# Minibinder variants against Fe-S-oxidoreductase

Target, Fe-S-oxidoreductase: MPPINFKKFKAEFEQKRQSYRSYITKLENNIPRGIDNITAETDKEVWKEIDCLSCANCCKKMTPTFTSQDIKRIASHLRVSPKAFKEKWLKQEKGETDWVNVSQPCQFLDLKTNMCTIYEVRPADCAGFPHLAKKKAVDYLHIHKQNIEYCPATLKFVELLKERVKV

Starting binder: MTRERLMRRYRRLDNRFYRILTIYRRNNGKLSEEEQKEKSEIDELEDEIEEGSEDLEELVERLRRKMASLLRRILR

Here is the predicted structure of the unmutated complex.
Amino acid sequence: MPPINFKKFKAEFEQKRQSYRSYITKLENNIPRGIDNITAETDKEVWKEIDCLSCANCCKKMTPTFTSQDIKRIASHLRVSPKAFKEKWLKQEKGETDWVNVSQPCQFLDLKTNMCTIYEVRPADCAGFPHLAKKKAVDYLHIHKQNIEYCPATLKFVELLKERVKV
Amino acid sequence: MTRERLMRRYRRLDNRFYRILTIYRRNNGKLSEEEQKEKSEIDELEDEIEEGSEDLEELVERLRRKMASLLRRILR
Repeated sequence: MPPINFKKFKAEFEQKRQSYRSYITKLENNIPRGIDNITAETDKEVWKEIDCLSCANCCKKMTPTFTSQDIKRIASHLRVSPKAFKEKWLKQEKGETDWVNVSQPCQFLDLKTNMCTIYEVRPADCAGFPHLAKKKAVDYLHIHKQNIEYCPATLKFVELLKERVKV
Repeated sequence: MTRERLMRRYRRLDNRFYRILTIYRRNNGKLSEEEQKEKSEIDELEDEIEEGSEDLEELVERLRRKMASLLRRILR
């Protein structure tokens, strides 16, 4: 597969951001019949064209949430206590209950290899990202609306969806 | 508050709002015409925040209030 052209991706996002956001908003407000089958087929088509392992833009630009289960699993993998893991690797903003990355780019991204150093135990948020093929499209439309800025796969997904489902 | 922190706060508010709205709609909830107008105002604020306004802190606080108001109404 060809590598991701981020200059082209950013230009395409900026050109299309308002129309794609408007399209998703219209879908959110009136879900068409049969959309789940269409999103499932569209997801398969996106992955024929895009390789997320070569991209890593989400690791560079986003702040995934770490659940208690994520923290326990990752801490066990790293052979530290959950408390020590949180104190060293995560932060919790004032007034918030969620634990997120201590830094951007993500502290677990190896910039030389473009790979996650905890890939096998990465948070559920990262493992499921970009959440294209979900059984109920209605549960994930707002996530796609946010992710078109960062994720070439999501931008392509919305492009194809817009061609297949008119609002 | 820095722009980066404000955008994270915005995204958390947005994600929470849509999680609740999704549950409401899944349980056969529908927005009235007035509620849909309020939702459209929320959509416009979201777009304004995404465009990088200099008044980001005020916009995020206004978004929070509008989302809270709509949720309070639909969850009664």

All structures and binding outcomes here are predictions, with no experimental measurements behind them.

## 1. R25->F

In the starting binder, the first template, R25 on helix 1 hydrogen-bonded to the backbone of target E28. The predicted binding call for R25->F was a loss. No reliable pose emerged, perhaps because phenylalanine could not supply that hydrogen bond.

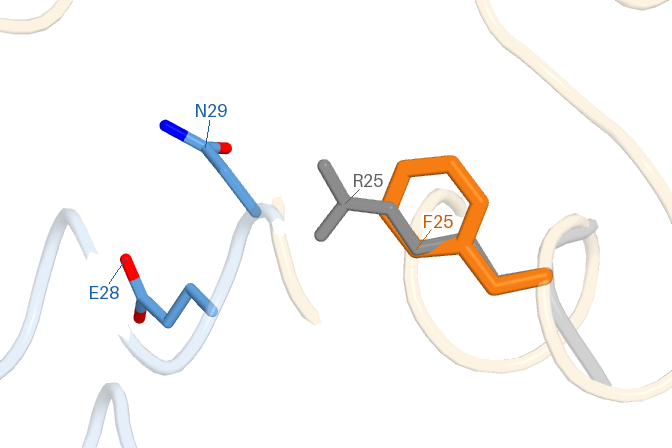
R25->F near target E28 and N29, with the old side chain gray, the new one orange and target residues blue. Dashes in these pictures mark polar contacts in a single prediction; the text goes by what most predictions agree on, which may be fewer bonds.

## 2. E35->D

Binder E35, on helix 2, had no steady target contact. With E35->D, the modelled hold on the target was essentially unchanged, and the template was kept. D35 also made no lasting contact. Elsewhere, binder E50 gained a salt bridge to target R17, while binder R25 lost its backbone hydrogen bond.

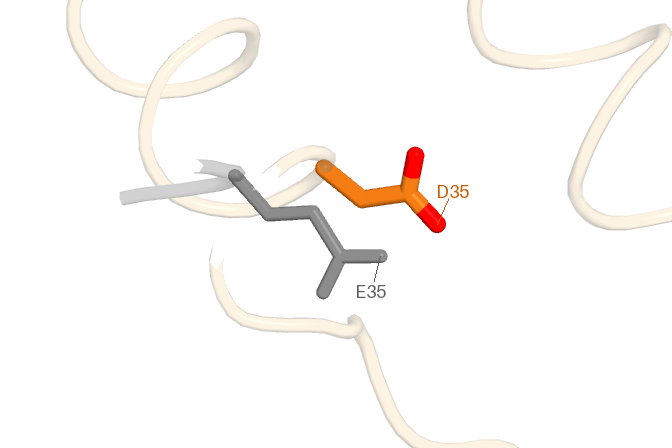
E35->D, with no target residue close enough to draw.

## 3. N15->F/Y18->R

On binder helix 1, N15 grazed target H142 and Q146, and Y18 packed against H142. With this pair, predicted affinity slipped. The variant had no trustworthy pose, so neither substitution could be singled out.

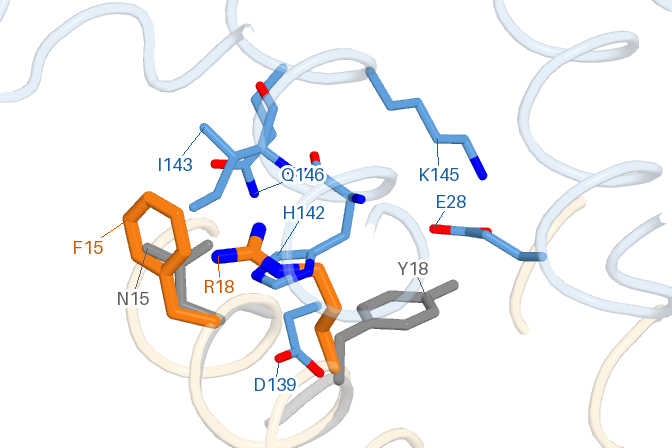
N15->F/Y18->R near target E28, H142, K145 and Q146.

## 4. R26->W/E50->W

Binder R26 formed a salt bridge with target D139. Binder E50, on helix 2, packed and paired with target R21, made a backbone hydrogen bond with R17 and lay near the like-charged E149. In a word, the prediction was worse. The complex could not be modelled confidently; replacing charged partners with bulky, neutral rings was a plausible cause.

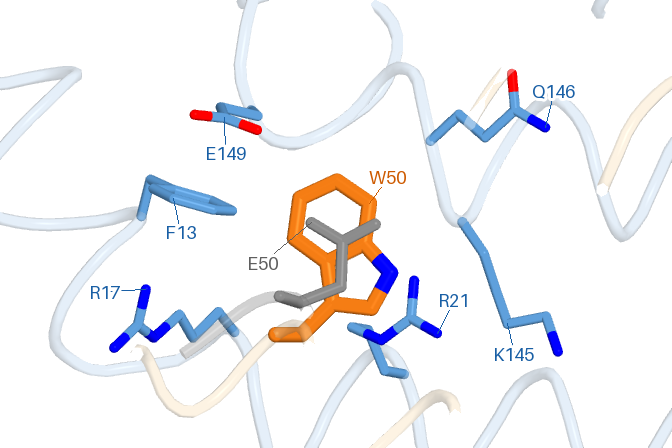
E50->W near target R17, R21 and E149.

## 5. R9->Q/R25->A

Binder R9 had no steady contact, while R25 bonded to the backbone of target E28. This variant was predicted to bind more weakly than the template. Its placement was uncertain. Both substitutions removed positive charge, but their effects could not be separated.

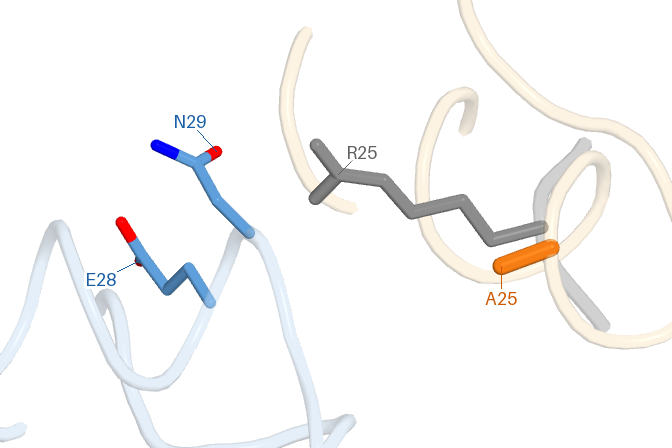
R25->A near target E28 and N29.

## 6. R25->F/E50->F

Binder R25 reached the backbone of target E28, and binder E50 engaged target R17 and R21. The computed call was a loss, again without a dependable pose. R25->F had already scored poorly alone, so this said little about position 50.

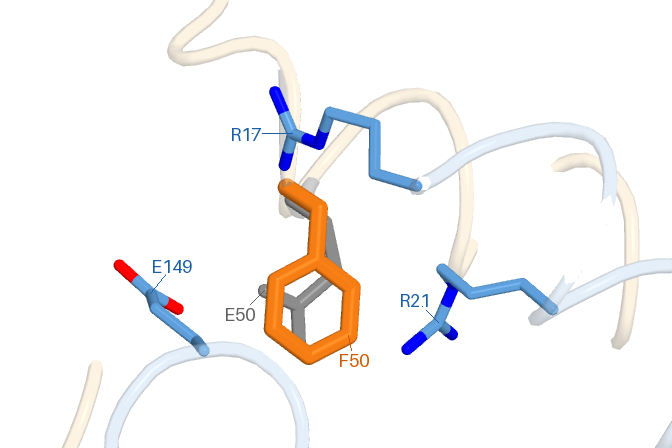
E50->F near target R17, R21 and E149.

## 7. T22->N

Binder T22, on helix 1, packed against target V138 and D139. With T22->N, the predicted hold tightened, and this variant became the template. N22 hydrogen-bonded to the backbone of V138, and binder N15 gained a hydrogen bond to target H142. The amide probably reached a backbone partner that the shorter, branched threonine could not.

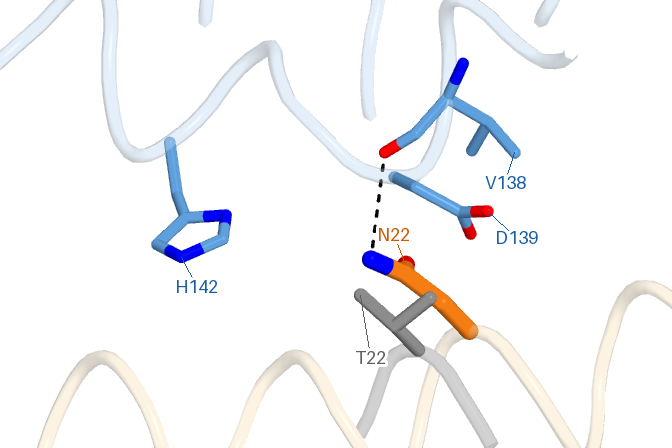
T22->N near target V138, D139 and H142.

## 8. Y18->S

In the new template, binder Y18 packed against target E28 and H142. Where Y18->S was made, predicted affinity was roughly preserved, and the template kept tyrosine. S18 still touched H142, though not E28, suggesting that the ring was dispensable.

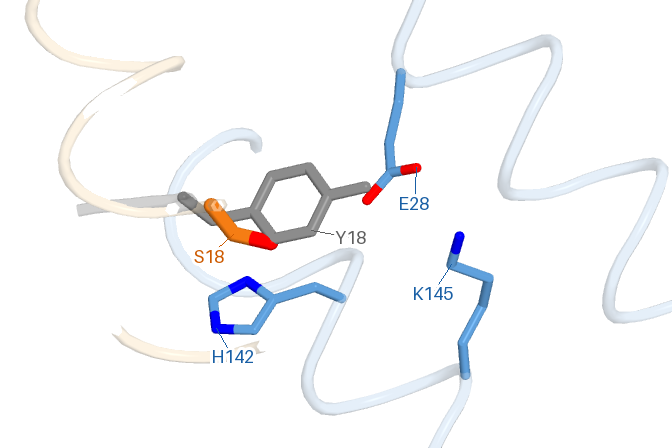
Y18->S near target E28, H142 and K145.

## 9. Y18->W

Here binder Y18, resting on target E28 and H142, became tryptophan. The prediction came out far worse. W18 kept that packing and hydrogen-bonded to H142. Binder D14 also bonded to H142 and binder K39 to target N29, while binder N15 lost its H142 bond. The larger ring may have disturbed the arrangement around the histidine, but the contacts did not explain so large a drop.

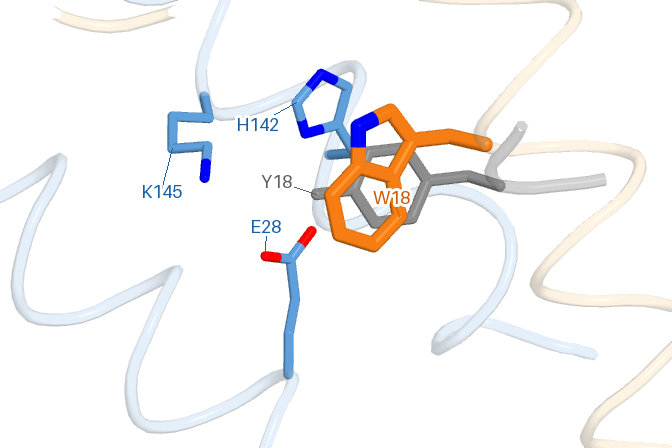
Y18->W near target E28, H142 and K145.

## 10. N15->D/R25->L

Binder N15 hydrogen-bonded to target H142 and Q146, and binder R25 to the backbone of target E28. In predicted binding, this variant was about level with the template, which stayed. D15 kept only the H142 bond, and L25 had no steady contact. Arginine at 25 was thus not indispensable, at least alongside D15 and N22.

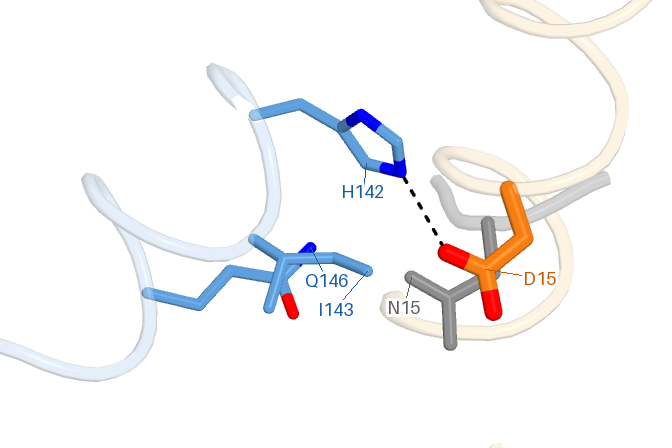
N15->D near target H142, I143 and Q146.

## 11. R5->E/V60->L

Binder R5, early in helix 1, packed and formed a salt bridge with target loop residue E93, and bonded to the backbone of K94. Binder V60, on helix 3, had no steady target contact. The predicted call was a gain, making this the template.

E5 sat near the like-charged E93, and L60 stayed off the interface. However, binder R9 took over the K94 backbone bond and paired with target E96, while binder R8 packed against target T63. This rearrangement may have outweighed the repulsion, though neither substitution was tested alone.

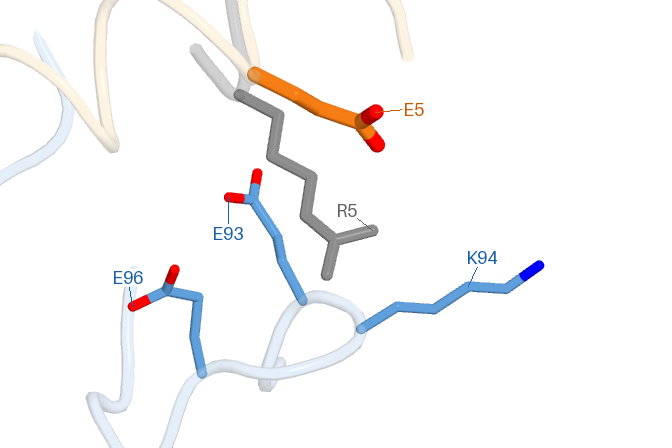
R5->E near target E93, K94 and E96.

## 12. Y18->K

Binder Y18 still lay against target E28 and H142. With Y18->K, the modelled hold loosened. K18 touched H142 and formed a salt bridge with E28, but sat near the positive target K145. Binder R25 and K39 lost their bridges to E28, and binder D43 its bond to target N29. The lysine apparently competed for an acid that already had partners.

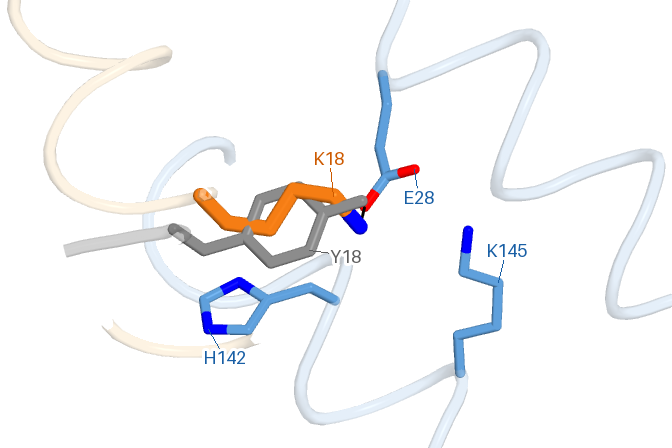
Y18->K near target E28, H142 and K145.

## 13. R25->W/D47->E

Binder R25 held target E28 by a backbone hydrogen bond and a salt bridge, while binder D47, on helix 2, bridged target R21 and K145. With this pair, expected affinity slipped. W25 packed against target E28 and V138, E47 engaged only R21, and binder E46 also lost its bridge to K145. New packing seemingly failed to replace the lost charge pairs, although either substitution could have been responsible.

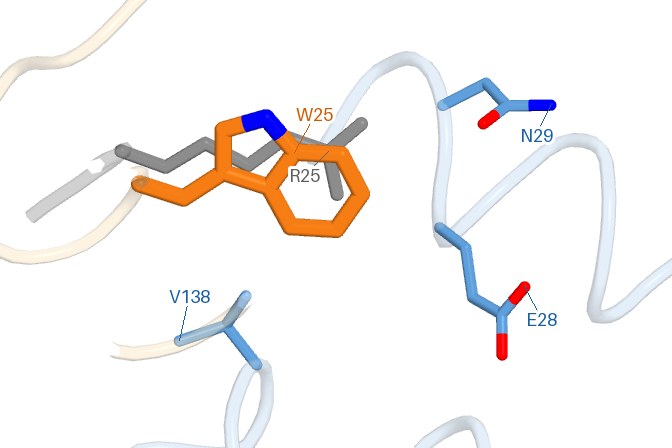
R25->W near target E28, N29 and V138.

## 14. D43->S/D47->R

On helix 2, binder D43 packed against target T25 and bonded to N29, close to the like-charged E28; binder D47 paired with target R21 and K145. The modelled result was far worse. Neither new residue made steady contact, the pose shifted, and binder R8 and R25 lost their bridges to target E93 and E28. Arginine facing a basic patch was a likely cause, but was not isolated.

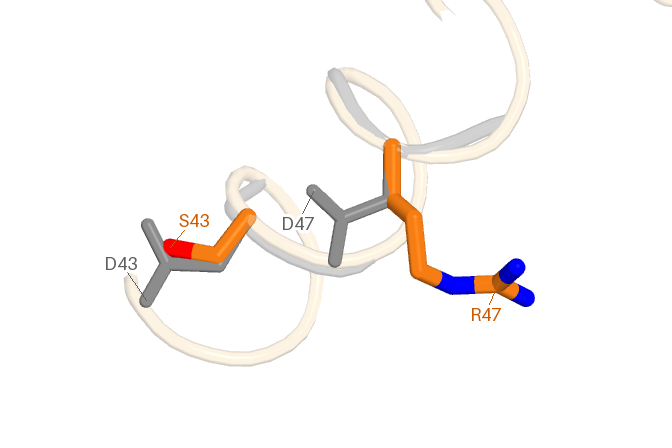
D43->S/D47->R, with no target residue close enough to draw.

## 15. N15->D

Binder N15 hydrogen-bonded to target Q146 in this template. The N15->D variant was predicted to be the weaker binder. D15 bonded to both Q146 and target H142, while binder R25 lost its salt bridge to target E28. The local contacts did not account for the decline.

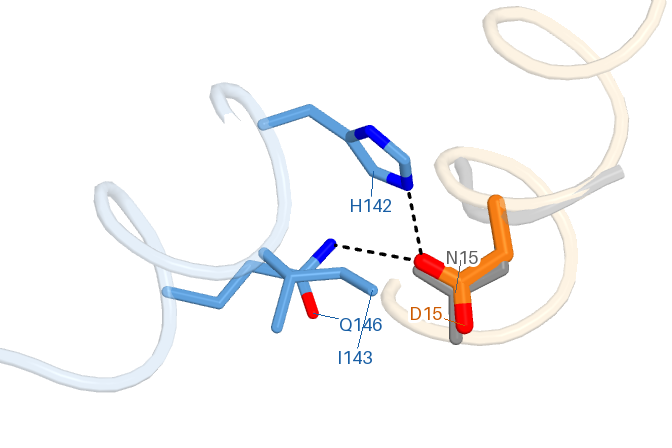
N15->D near target H142, I143 and Q146.

## 16. E4->A/N15->D/Q36->M

Binder E4 and Q36 only brushed target Q104 and N29, respectively, and binder N15 bonded to target Q146. The computed call was a gain, and all three substitutions were kept.

A4 and M36 made no steady contact, and D15 bonded to target H142. Binder D14 gained packing on H142, N22 a bond to target D139, and E50 packing on target Q146; losses included the bridge from binder D47 to target R21. Since N15->D alone had fared worse, the gain presumably depended on one or both accompanying substitutions, in a way the contacts left unclear.

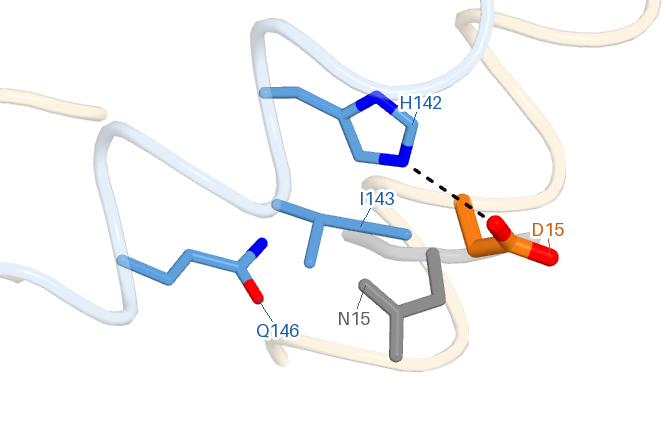
N15->D beside target H142, I143 and Q146.

## What the predictions favored

The best design carried E4->A/R5->E/N15->D/T22->N/Q36->M/V60->L. It had a confidently modelled interface and was predicted to bind far better than the start.

Final binder: MTRAELMRRYRRLDDRFYRILNIYRRNNGKLSEEEMKEKSEIDELEDEIEEGSEDLEELLERLRRKMASLLRRILR

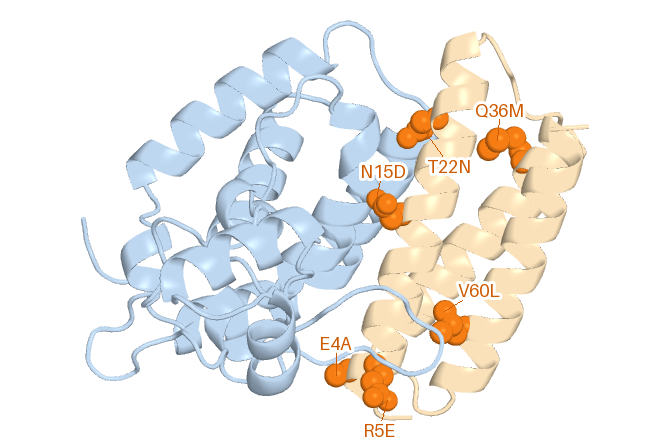
The final complex, with the target pale blue, the binder pale orange and side chains differing from the start as orange spheres.

The predictions favored a polar, charge-matched surface. On helix 1, binder R8, R9 and R12 met the acidic target loop bearing E93, E96 and D98. Binder D14 and D15 hydrogen-bonded to target Q146 and H142, although aspartate at 15 depended on its context. Binder N22, the only substitution to give a predicted gain alone, offered an amide to target V138 and D139, with binder R26 also pairing with D139.

Binder R25 and K39 supplied positive charge to target E28. On helix 2, binder D43 bonded to target N29, and the acids E46, D47, E50 and E51 matched the target's basic R17, R21 and K145.

The models accepted tyrosine or serine at binder position 18, but disfavored tryptophan and lysine. They also disfavored phenylalanine at 25 and, in combined substitutions only, other aromatic replacements at 15, 25, 26 or 50 and charge reversal at 47.